Nanobody design against a Rhodothermaceae T9SS sorting domain protein

The target is a T9SS type A sorting domain-containing protein from a Rhodothermaceae bacterium, possibly just one domain of it. The site is a face of beta strands and neighboring loops.

Target sequence: MRGARTSIQRDPAEIPNGFTLSQNYPNPFNPQTKIEFEMKDGGFAKLKVYDVLGREVATLVDEHLAAGKYTATFNAANTLASGTYVYQLEVAGHRLSGKMMLVK

Starting nanobody (VHH): EVQLVESGGGLVQPGGSLRLSCAASGFTLSDYDMSWVRQAPGKGLEWVSYIDSDYNIPNYADSVKGRFTISRDNSKNTLYLQMNSLRAEDTASYYCARFDHREILFDVWGQGTLVTVSS

Predicted starting complex, target first:
């Protein structure tokens, strides 16, 4: 069984002032949502999705990224149940989290 | 002090009903995702039900769908689990728990209330 398929896009026109993680949109979602984040400095970034039991269900970002604004796309695998999921960004010693609701 | 206190457990015959209550103090229950979790004798914890704070959408484990209903009454700061069509396999200690999405864990637990389903 596979996790969700993902992709990331960089907005090359913007250099942000800080590290941020935005609320996903749409929310609730089915099966696709987008998560925006910003990095003021380059670094190794990890963006992962967990269920409420703390089990990892997807990795959206796991690579070195330059400073910039990014949009990750989460596509929930059809085997994931409706419910709350947590997305968490780890970068440059920061850990930022948000909740999203899958409603099939 | 942050507390969750469960009540309403007891002995019930198969096919019967019980309503469990979970009174929250020290925090506003409607601000948090909340869950019911149970532990049958000699077994590990089993997630039962979850209700989110933003949309109040309930979710259930397959083993209880159609029989159990999670709800809350914000005026009483209380979470409920209505259990219908009870079976022997529902015998367990039932706990309510508060979800902390920043740590991705349940950070506040009640002491539990025992439900025994037996002839």
């Amino acid at each position: 069984m596979r996790g969700a398929r993902t992709s990331i896009q960089r907005d090359p026109a913007e250099i942000p002032n800080g590290f941020t993680l935005s609320q996903n949109y749409p929310n609730p979602f089915n099966p696709q949502t987008k998560i925006e984040f910003e990095m003021k400095d380059g670094g190794f970034a990890k963006l992962k999705v967990y269920d409420v039991l703390g089990r990892e269900v997807a990795t959206l970002v796991d690579e070195h990224l330059a400073a910039g604004k990014y949009t990750a796309t989460f596509n929930a695998a059809n085997t994931l149940a409706s419910g709350t999921y947590v997305y968490q960004l780890e970068v440059a010693g920061h850990r930022l989290s948000g909740k999203m609701m899958l409603v099939k | 002090e942050v507390q969750l206190v469960e009540s309403g457990g007891g002995l019930v015959q198969p096919g019967g009903s019980l309503r469990l209550s979970c009174a929250a103090s020290g925090f506003t229950l409607s601000d948090y995702d909340m869950s019911w979790v149970r532990q049958a004798p000699g077994k590990g914890l089993e997630w039962v039900s979850y209700i989110d704070s933003d949309y109040n959408i309930p979710n259930y484990a397959d083993s209880v769908k159609g029989r159990f209903t999670i709800s809350r009454d914000n005026s009483k700061n209380t979470l409920y689990l209505q259990m219908n069509s009870l079976r022997a396999e529902d015998t367990a200690s039932y706990y309510c728990a508060r979800f902390d999405h920043r740590e991705i864990l349940f950070d506040v637990w009640g002491q539990g209330t025992l439900v025994t389903v037996s002839s």

All structures and outcomes here are computed predictions, not laboratory measurements. Numbering is sequential along each chain rather than by an antibody scheme. Each variant is made from, and compared with, the best design so far, called the parent.

The first variant changes Y to N at position 50 in CDR2 and F to I at 106 in CDR3. Binder Y50 rests against target V52 and T84, while F106 grazes target V52 and L53. The pair greatly weakens predicted affinity. No reliable pose emerges, possibly because the smaller side chains leave target V52 poorly covered.

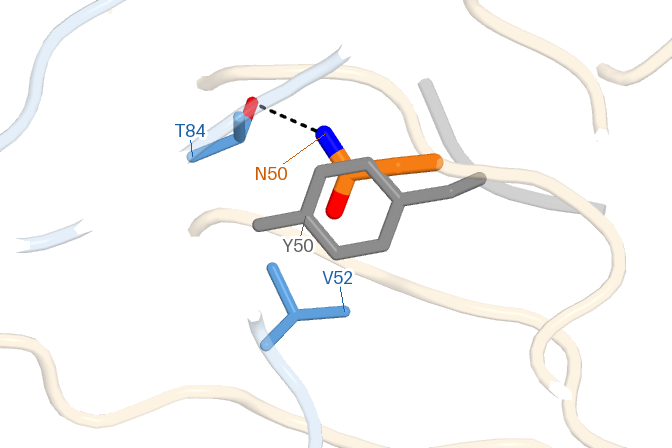
Y to N at position 50 beside target V52 and T84, with the old side chain gray, the new one orange and the target blue. Here and below, any dashes link polar atoms that lie close in one sampled model; the description keeps to bonds found in a majority of the models.

Next comes I to F at position 104 in CDR3, where isoleucine lies against target Y50 and V86. With this change, binding is expected to fall sharply. The binder cannot be placed with confidence, which suggests that a rigid ring fits this spot poorly.

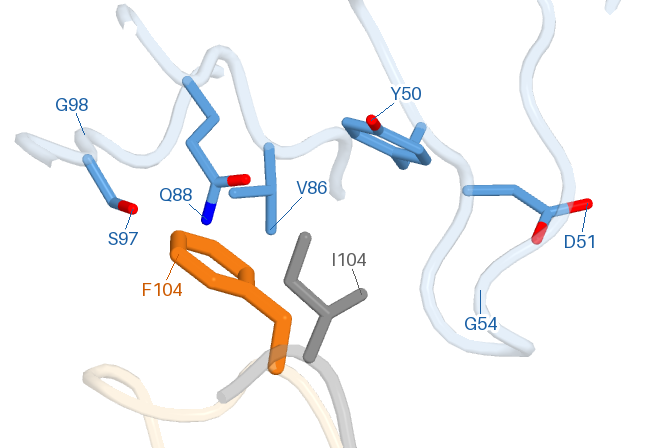
I to F at position 104, overlaid on the parent's pose, near target Y50, V86 and Q88.

Another variant combines Y to I at position 50 with F to S at 99 in CDR3. Both rings touch target V52, with binder Y50 also meeting target T84 and F99 meeting target V86. The changes make the modelled binding far worse. The pose becomes uncertain, plausibly because two rings are removed from one hydrophobic patch.

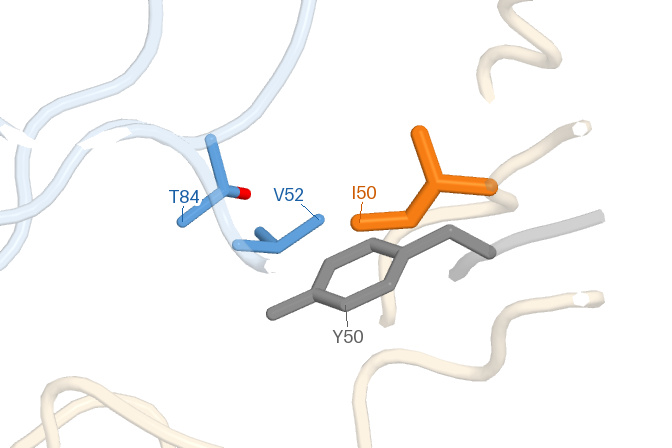
Y to I at position 50, with target V52 and T84.

In CDR2, D to N at position 52 and I to S at 57 replace two residues that lean on target M101. The predicted call is worse. N52 only brushes target T84 and K99, while S57 still meets M101. Despite new contacts elsewhere, binder S53 loses its hydrogen bond to target K99, so removing a negative charge may unsettle the groups around that lysine.

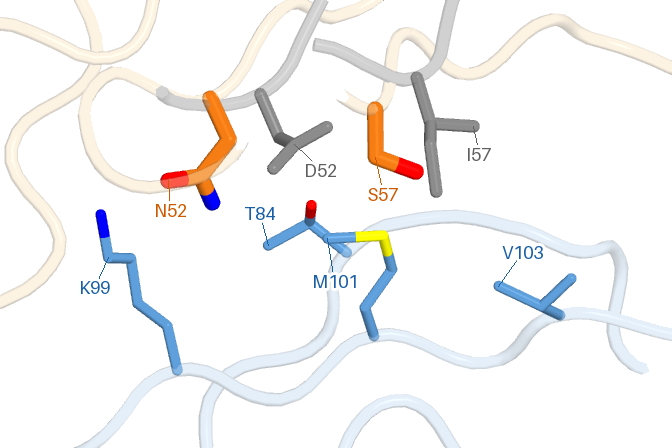
D to N at position 52 and I to S at 57, with target T84, K99 and M101.

S to I at position 53 comes with F to L at 99. The serine hydrogen-bonds to target K99, and the phenylalanine covers target V52 and V86. Predicted affinity drops steeply. No dependable pose remains, and the missing hydroxyl, the missing ring or both could be responsible.

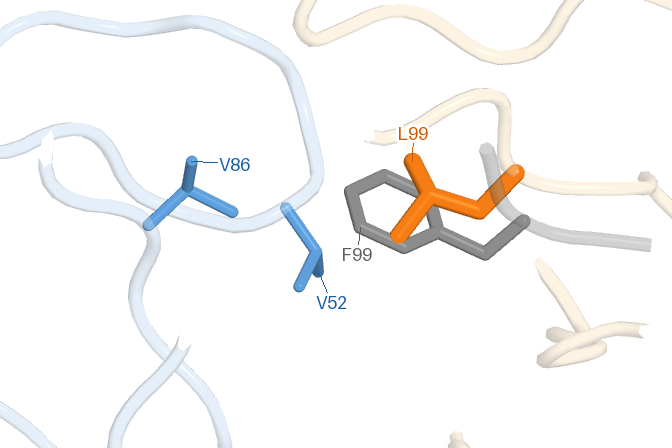
F to L at position 99, with target V52 and V86.

I to M at position 57 is paired with R to M at 102 in CDR3. I57 sits against target M101, and R102 skims target Q88, R95 and S97. Binding is predicted to go up, and this variant becomes the parent. M57 reaches target V103 as well as M101, while M102 lies on target S97 and makes a backbone hydrogen bond to target Q88. Longer nonpolar reach may help, as may removing a positive charge near target R95.

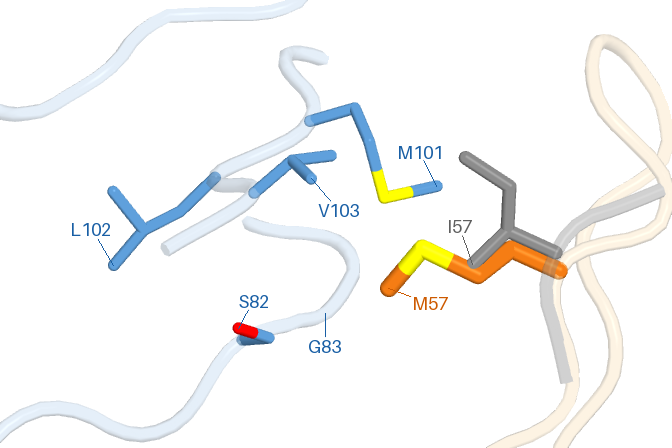
I to M at position 57, with target S82, M101 and V103.

The next changes are D to L at position 54 and M to K at 57. In the parent, D54 forms a salt bridge with target K99, and M57 spans target M101 and V103. Together they make the binder bind far worse in the prediction. L54 has no stable contact and K57 hardly reaches either partner, so the likely costs are a lost charge pair and a charge beside nonpolar surface.

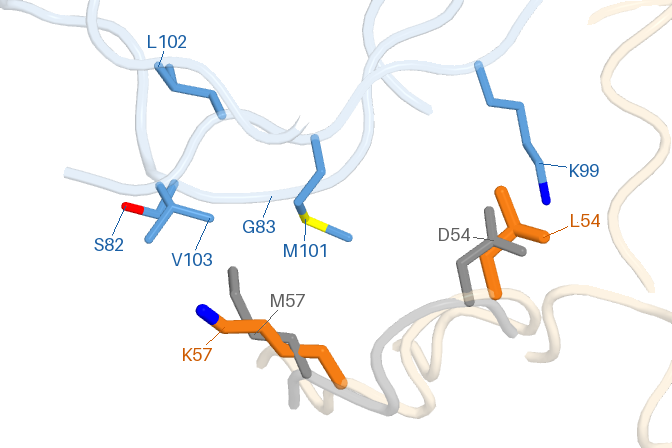
D to L at position 54 and M to K at 57, with target K99, M101 and V103.

F to L at position 99 now appears alone, replacing the ring on target V52 and V86. The computed verdict is far worse. No trustworthy pose is found. Leucine is also hydrophobic, so the ring's size or flat shape seems to matter.

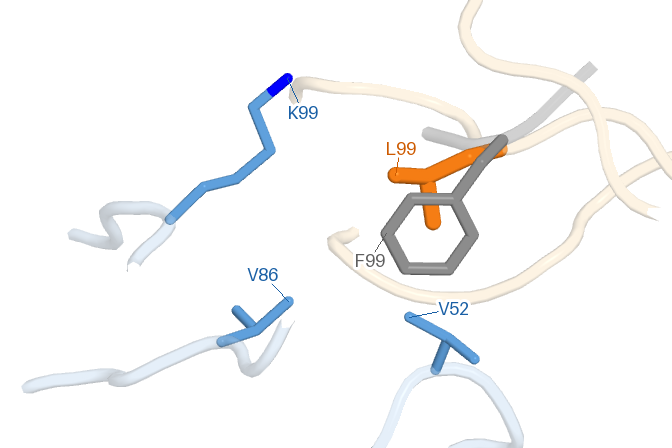
F to L at position 99, with target V52, V86 and K99.

Y to T at position 50 accompanies M to S at 102. The tyrosine contacts target V52 and T84, and the methionine engages target Q88 and S97. This weakens predicted affinity considerably. T50 only grazes T84, and S102 loses the backbone hydrogen bond. Both short side chains probably leave gaps that new contacts from binder W47, N59 and F106 cannot offset.

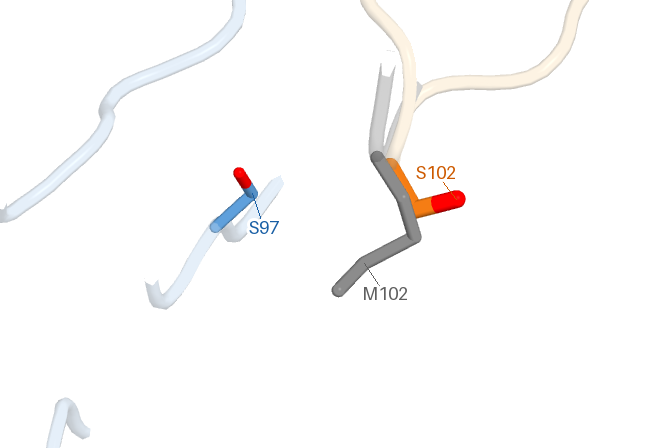
M to S at position 102, with target S97.

S to Y at position 53 replaces a hydrogen bond partner of target K99. Binding is expected to go down. Y53 finds no lasting contact, binder Y55 leaves target P28 and M101, and M57 leaves target V103. The bulky ring may displace this stretch of CDR2.

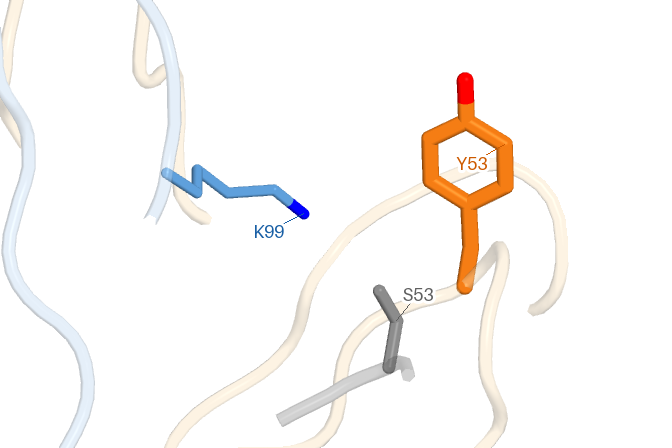
S to Y at position 53, with target K99.

S to E at position 53 and M to W at 57 alter the serine bonded to target K99 and the methionine on target M101 and V103. They make modelled binding worse. W57 keeps both contacts and adds target P28, but binder Y55 loses its hold on P28 and M101. E53 scarcely meets K99, and the salt bridge from binder D54 disappears, suggesting that an acid helps only when suitably placed.

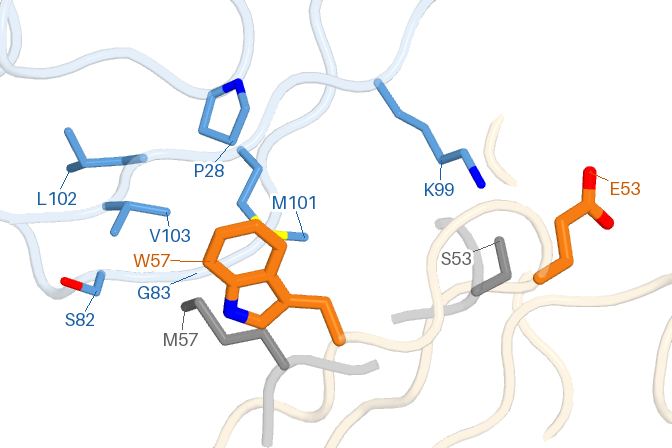
S to E at position 53 and M to W at 57, with target P28, K99, M101 and V103.

Y to H at position 55 is combined with I to V at 104. Y55 hydrogen-bonds to the backbone of target N27 and touches target P28 and M101, while I104 meets target Y50 and V86. The prediction comes out worse. V104 retains those contacts, but H55 holds none steadily, the pose shifts, and binder S53 and D54 release target K99. This points toward the lost tyrosine, though neither change is tested alone.

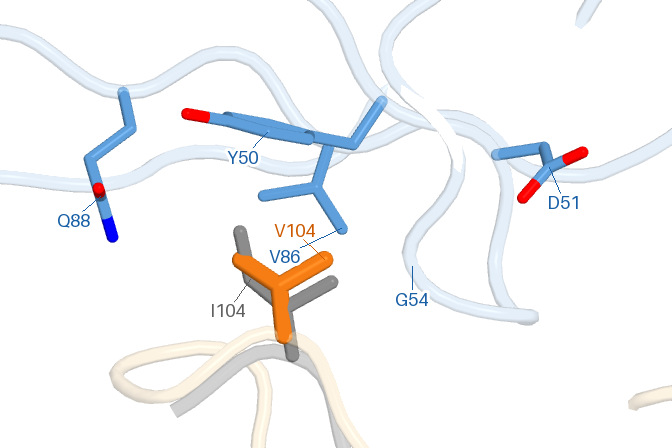
I to V at position 104, with target Y50, V86 and Q88.

M to E at position 57 and M to K at 102 replace the methionine on target M101 and V103 and the one at target Q88 and S97. The pair lowers predicted affinity. E57 barely reaches M101, and K102 keeps the backbone bond to Q88 but no longer rests on S97. Charged side chains appear less suited to these surfaces than methionine.

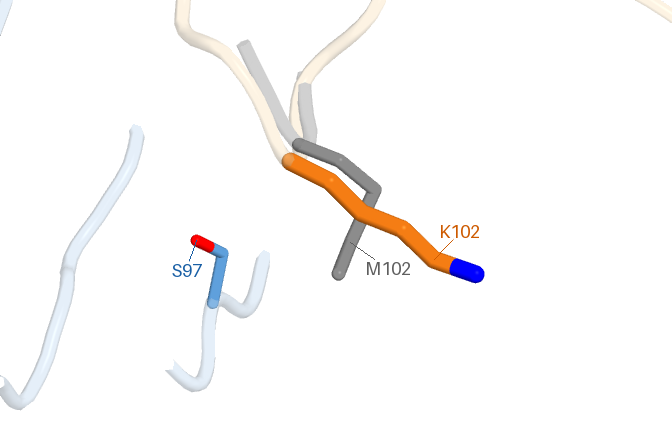
M to K at position 102, with target S97.

F to Y at position 106 adds a hydroxyl to a ring that lightly touches target V52 and L53. Binding is predicted to rise, and the change is carried forward. Y106 hydrogen-bonds to the backbone of V52, and binder M102 gains a backbone bond to target S97. The hydroxyl probably anchors a loosely held part of CDR3.

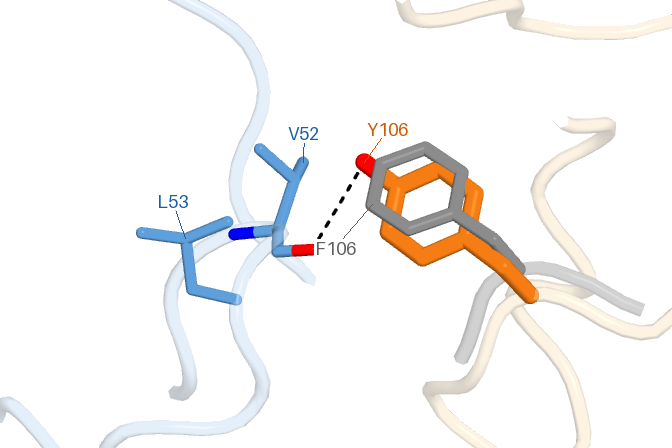
F to Y at position 106, with target V52 and L53.

D to T at position 54 comes with Y to N at 106. D54 pairs with target K99, and Y106 bonds to the backbone of target V52. The changes make predicted binding much worse. Both new residues make only glancing contact, and binder S53 also loses its bond to K99. Threonine lacks the charge for a salt bridge, and asparagine is probably too short to stand in for tyrosine.

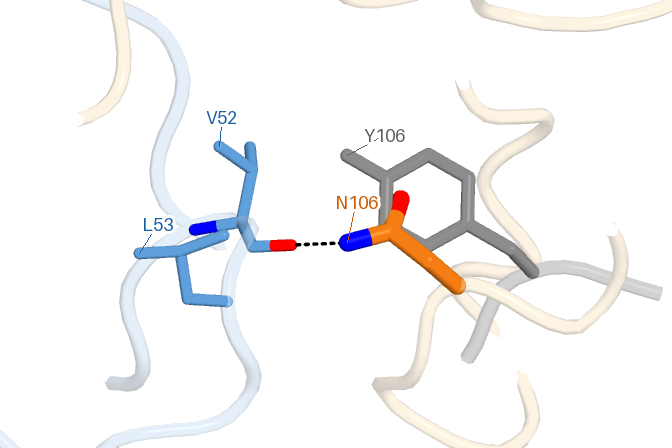
Y to N at position 106, with target V52 and L53.

F to P at position 99 replaces the ring over target V52 and V86. The computed call is far worse. There is no convincing pose. Proline removes the aromatic surface and may also distort the start of CDR3.

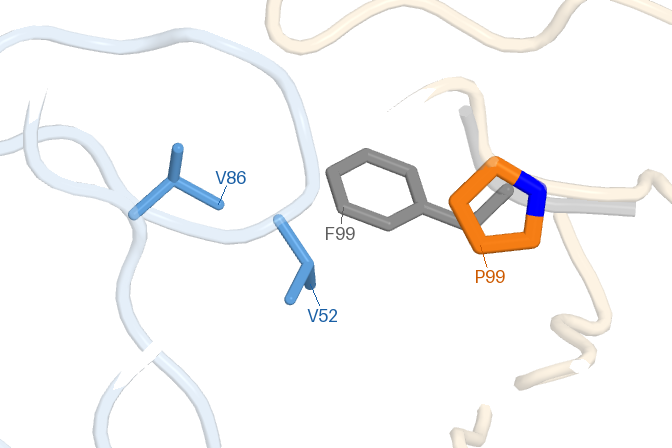
F to P at position 99, with target V52 and V86.

N to M at position 59 in CDR2 is joined by H to F at 101 in CDR3. N59 skims target S82 and G83, and H101 lies along target S97, G98 and K99. The pair improves predicted affinity, and both changes are kept. M59 settles against G83, while F101 keeps the histidine's partners. Nonpolar side chains may better cover the exposed backbone at these glycines, but the contacts do not show which change matters more.

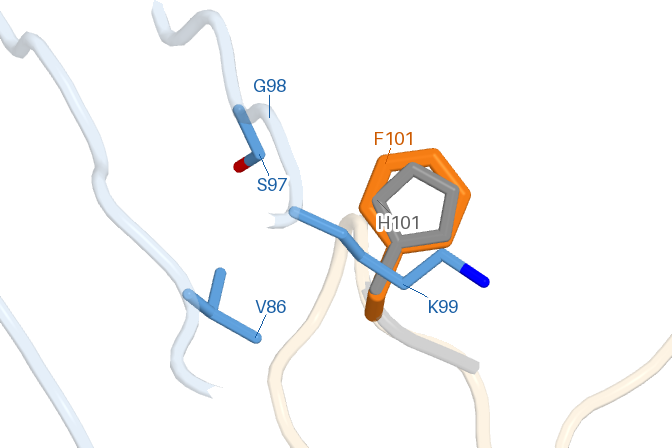
H to F at position 101, with target V86, S97, G98 and K99.

The best design carries M57, M59, F101, M102 and Y106. It is predicted to bind far better than the start, with a confidently modelled interface.

Final sequence: EVQLVESGGGLVQPGGSLRLSCAASGFTLSDYDMSWVRQAPGKGLEWVSYIDSDYNMPMYADSVKGRFTISRDNSKNTLYLQMNSLRAEDTASYYCARFDFMEILYDVWGQGTLVTVSS

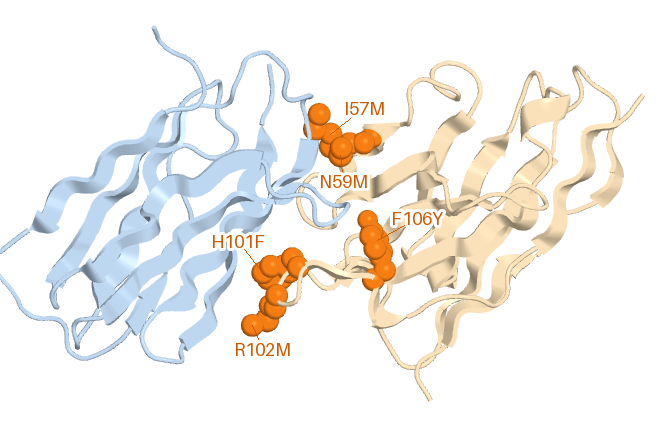
The final complex, with the target pale blue, the binder pale orange and side chains that differ from the start as orange spheres.

The predictions favor a hydrophobic center, with binder Y50 and F99 over target V52, T84 and V86, and binder I104 against target Y50 and V86. Around target K99 they favor the acids D33 and D54 and the small hydroxyl of S53, with binder Y55 nearby on target P28 and M101. Binder E103 pairs with target R95, although it and D33 are never varied. The edges suit a tyrosine at binder position 106 to reach the target backbone, flexible nonpolar methionines at 57, 59 and 102, and phenylalanine at 101, though the evidence for those last four comes only from paired changes.

Single changes argue against leucine or proline at binder position 99 and against bulky rings at 53 or 104. With less certainty about individual causes, the predictions also disfavor losing the tyrosines at 50, 55 or 106, removing the acids at 52 or 54, and placing charges at 57 or 102.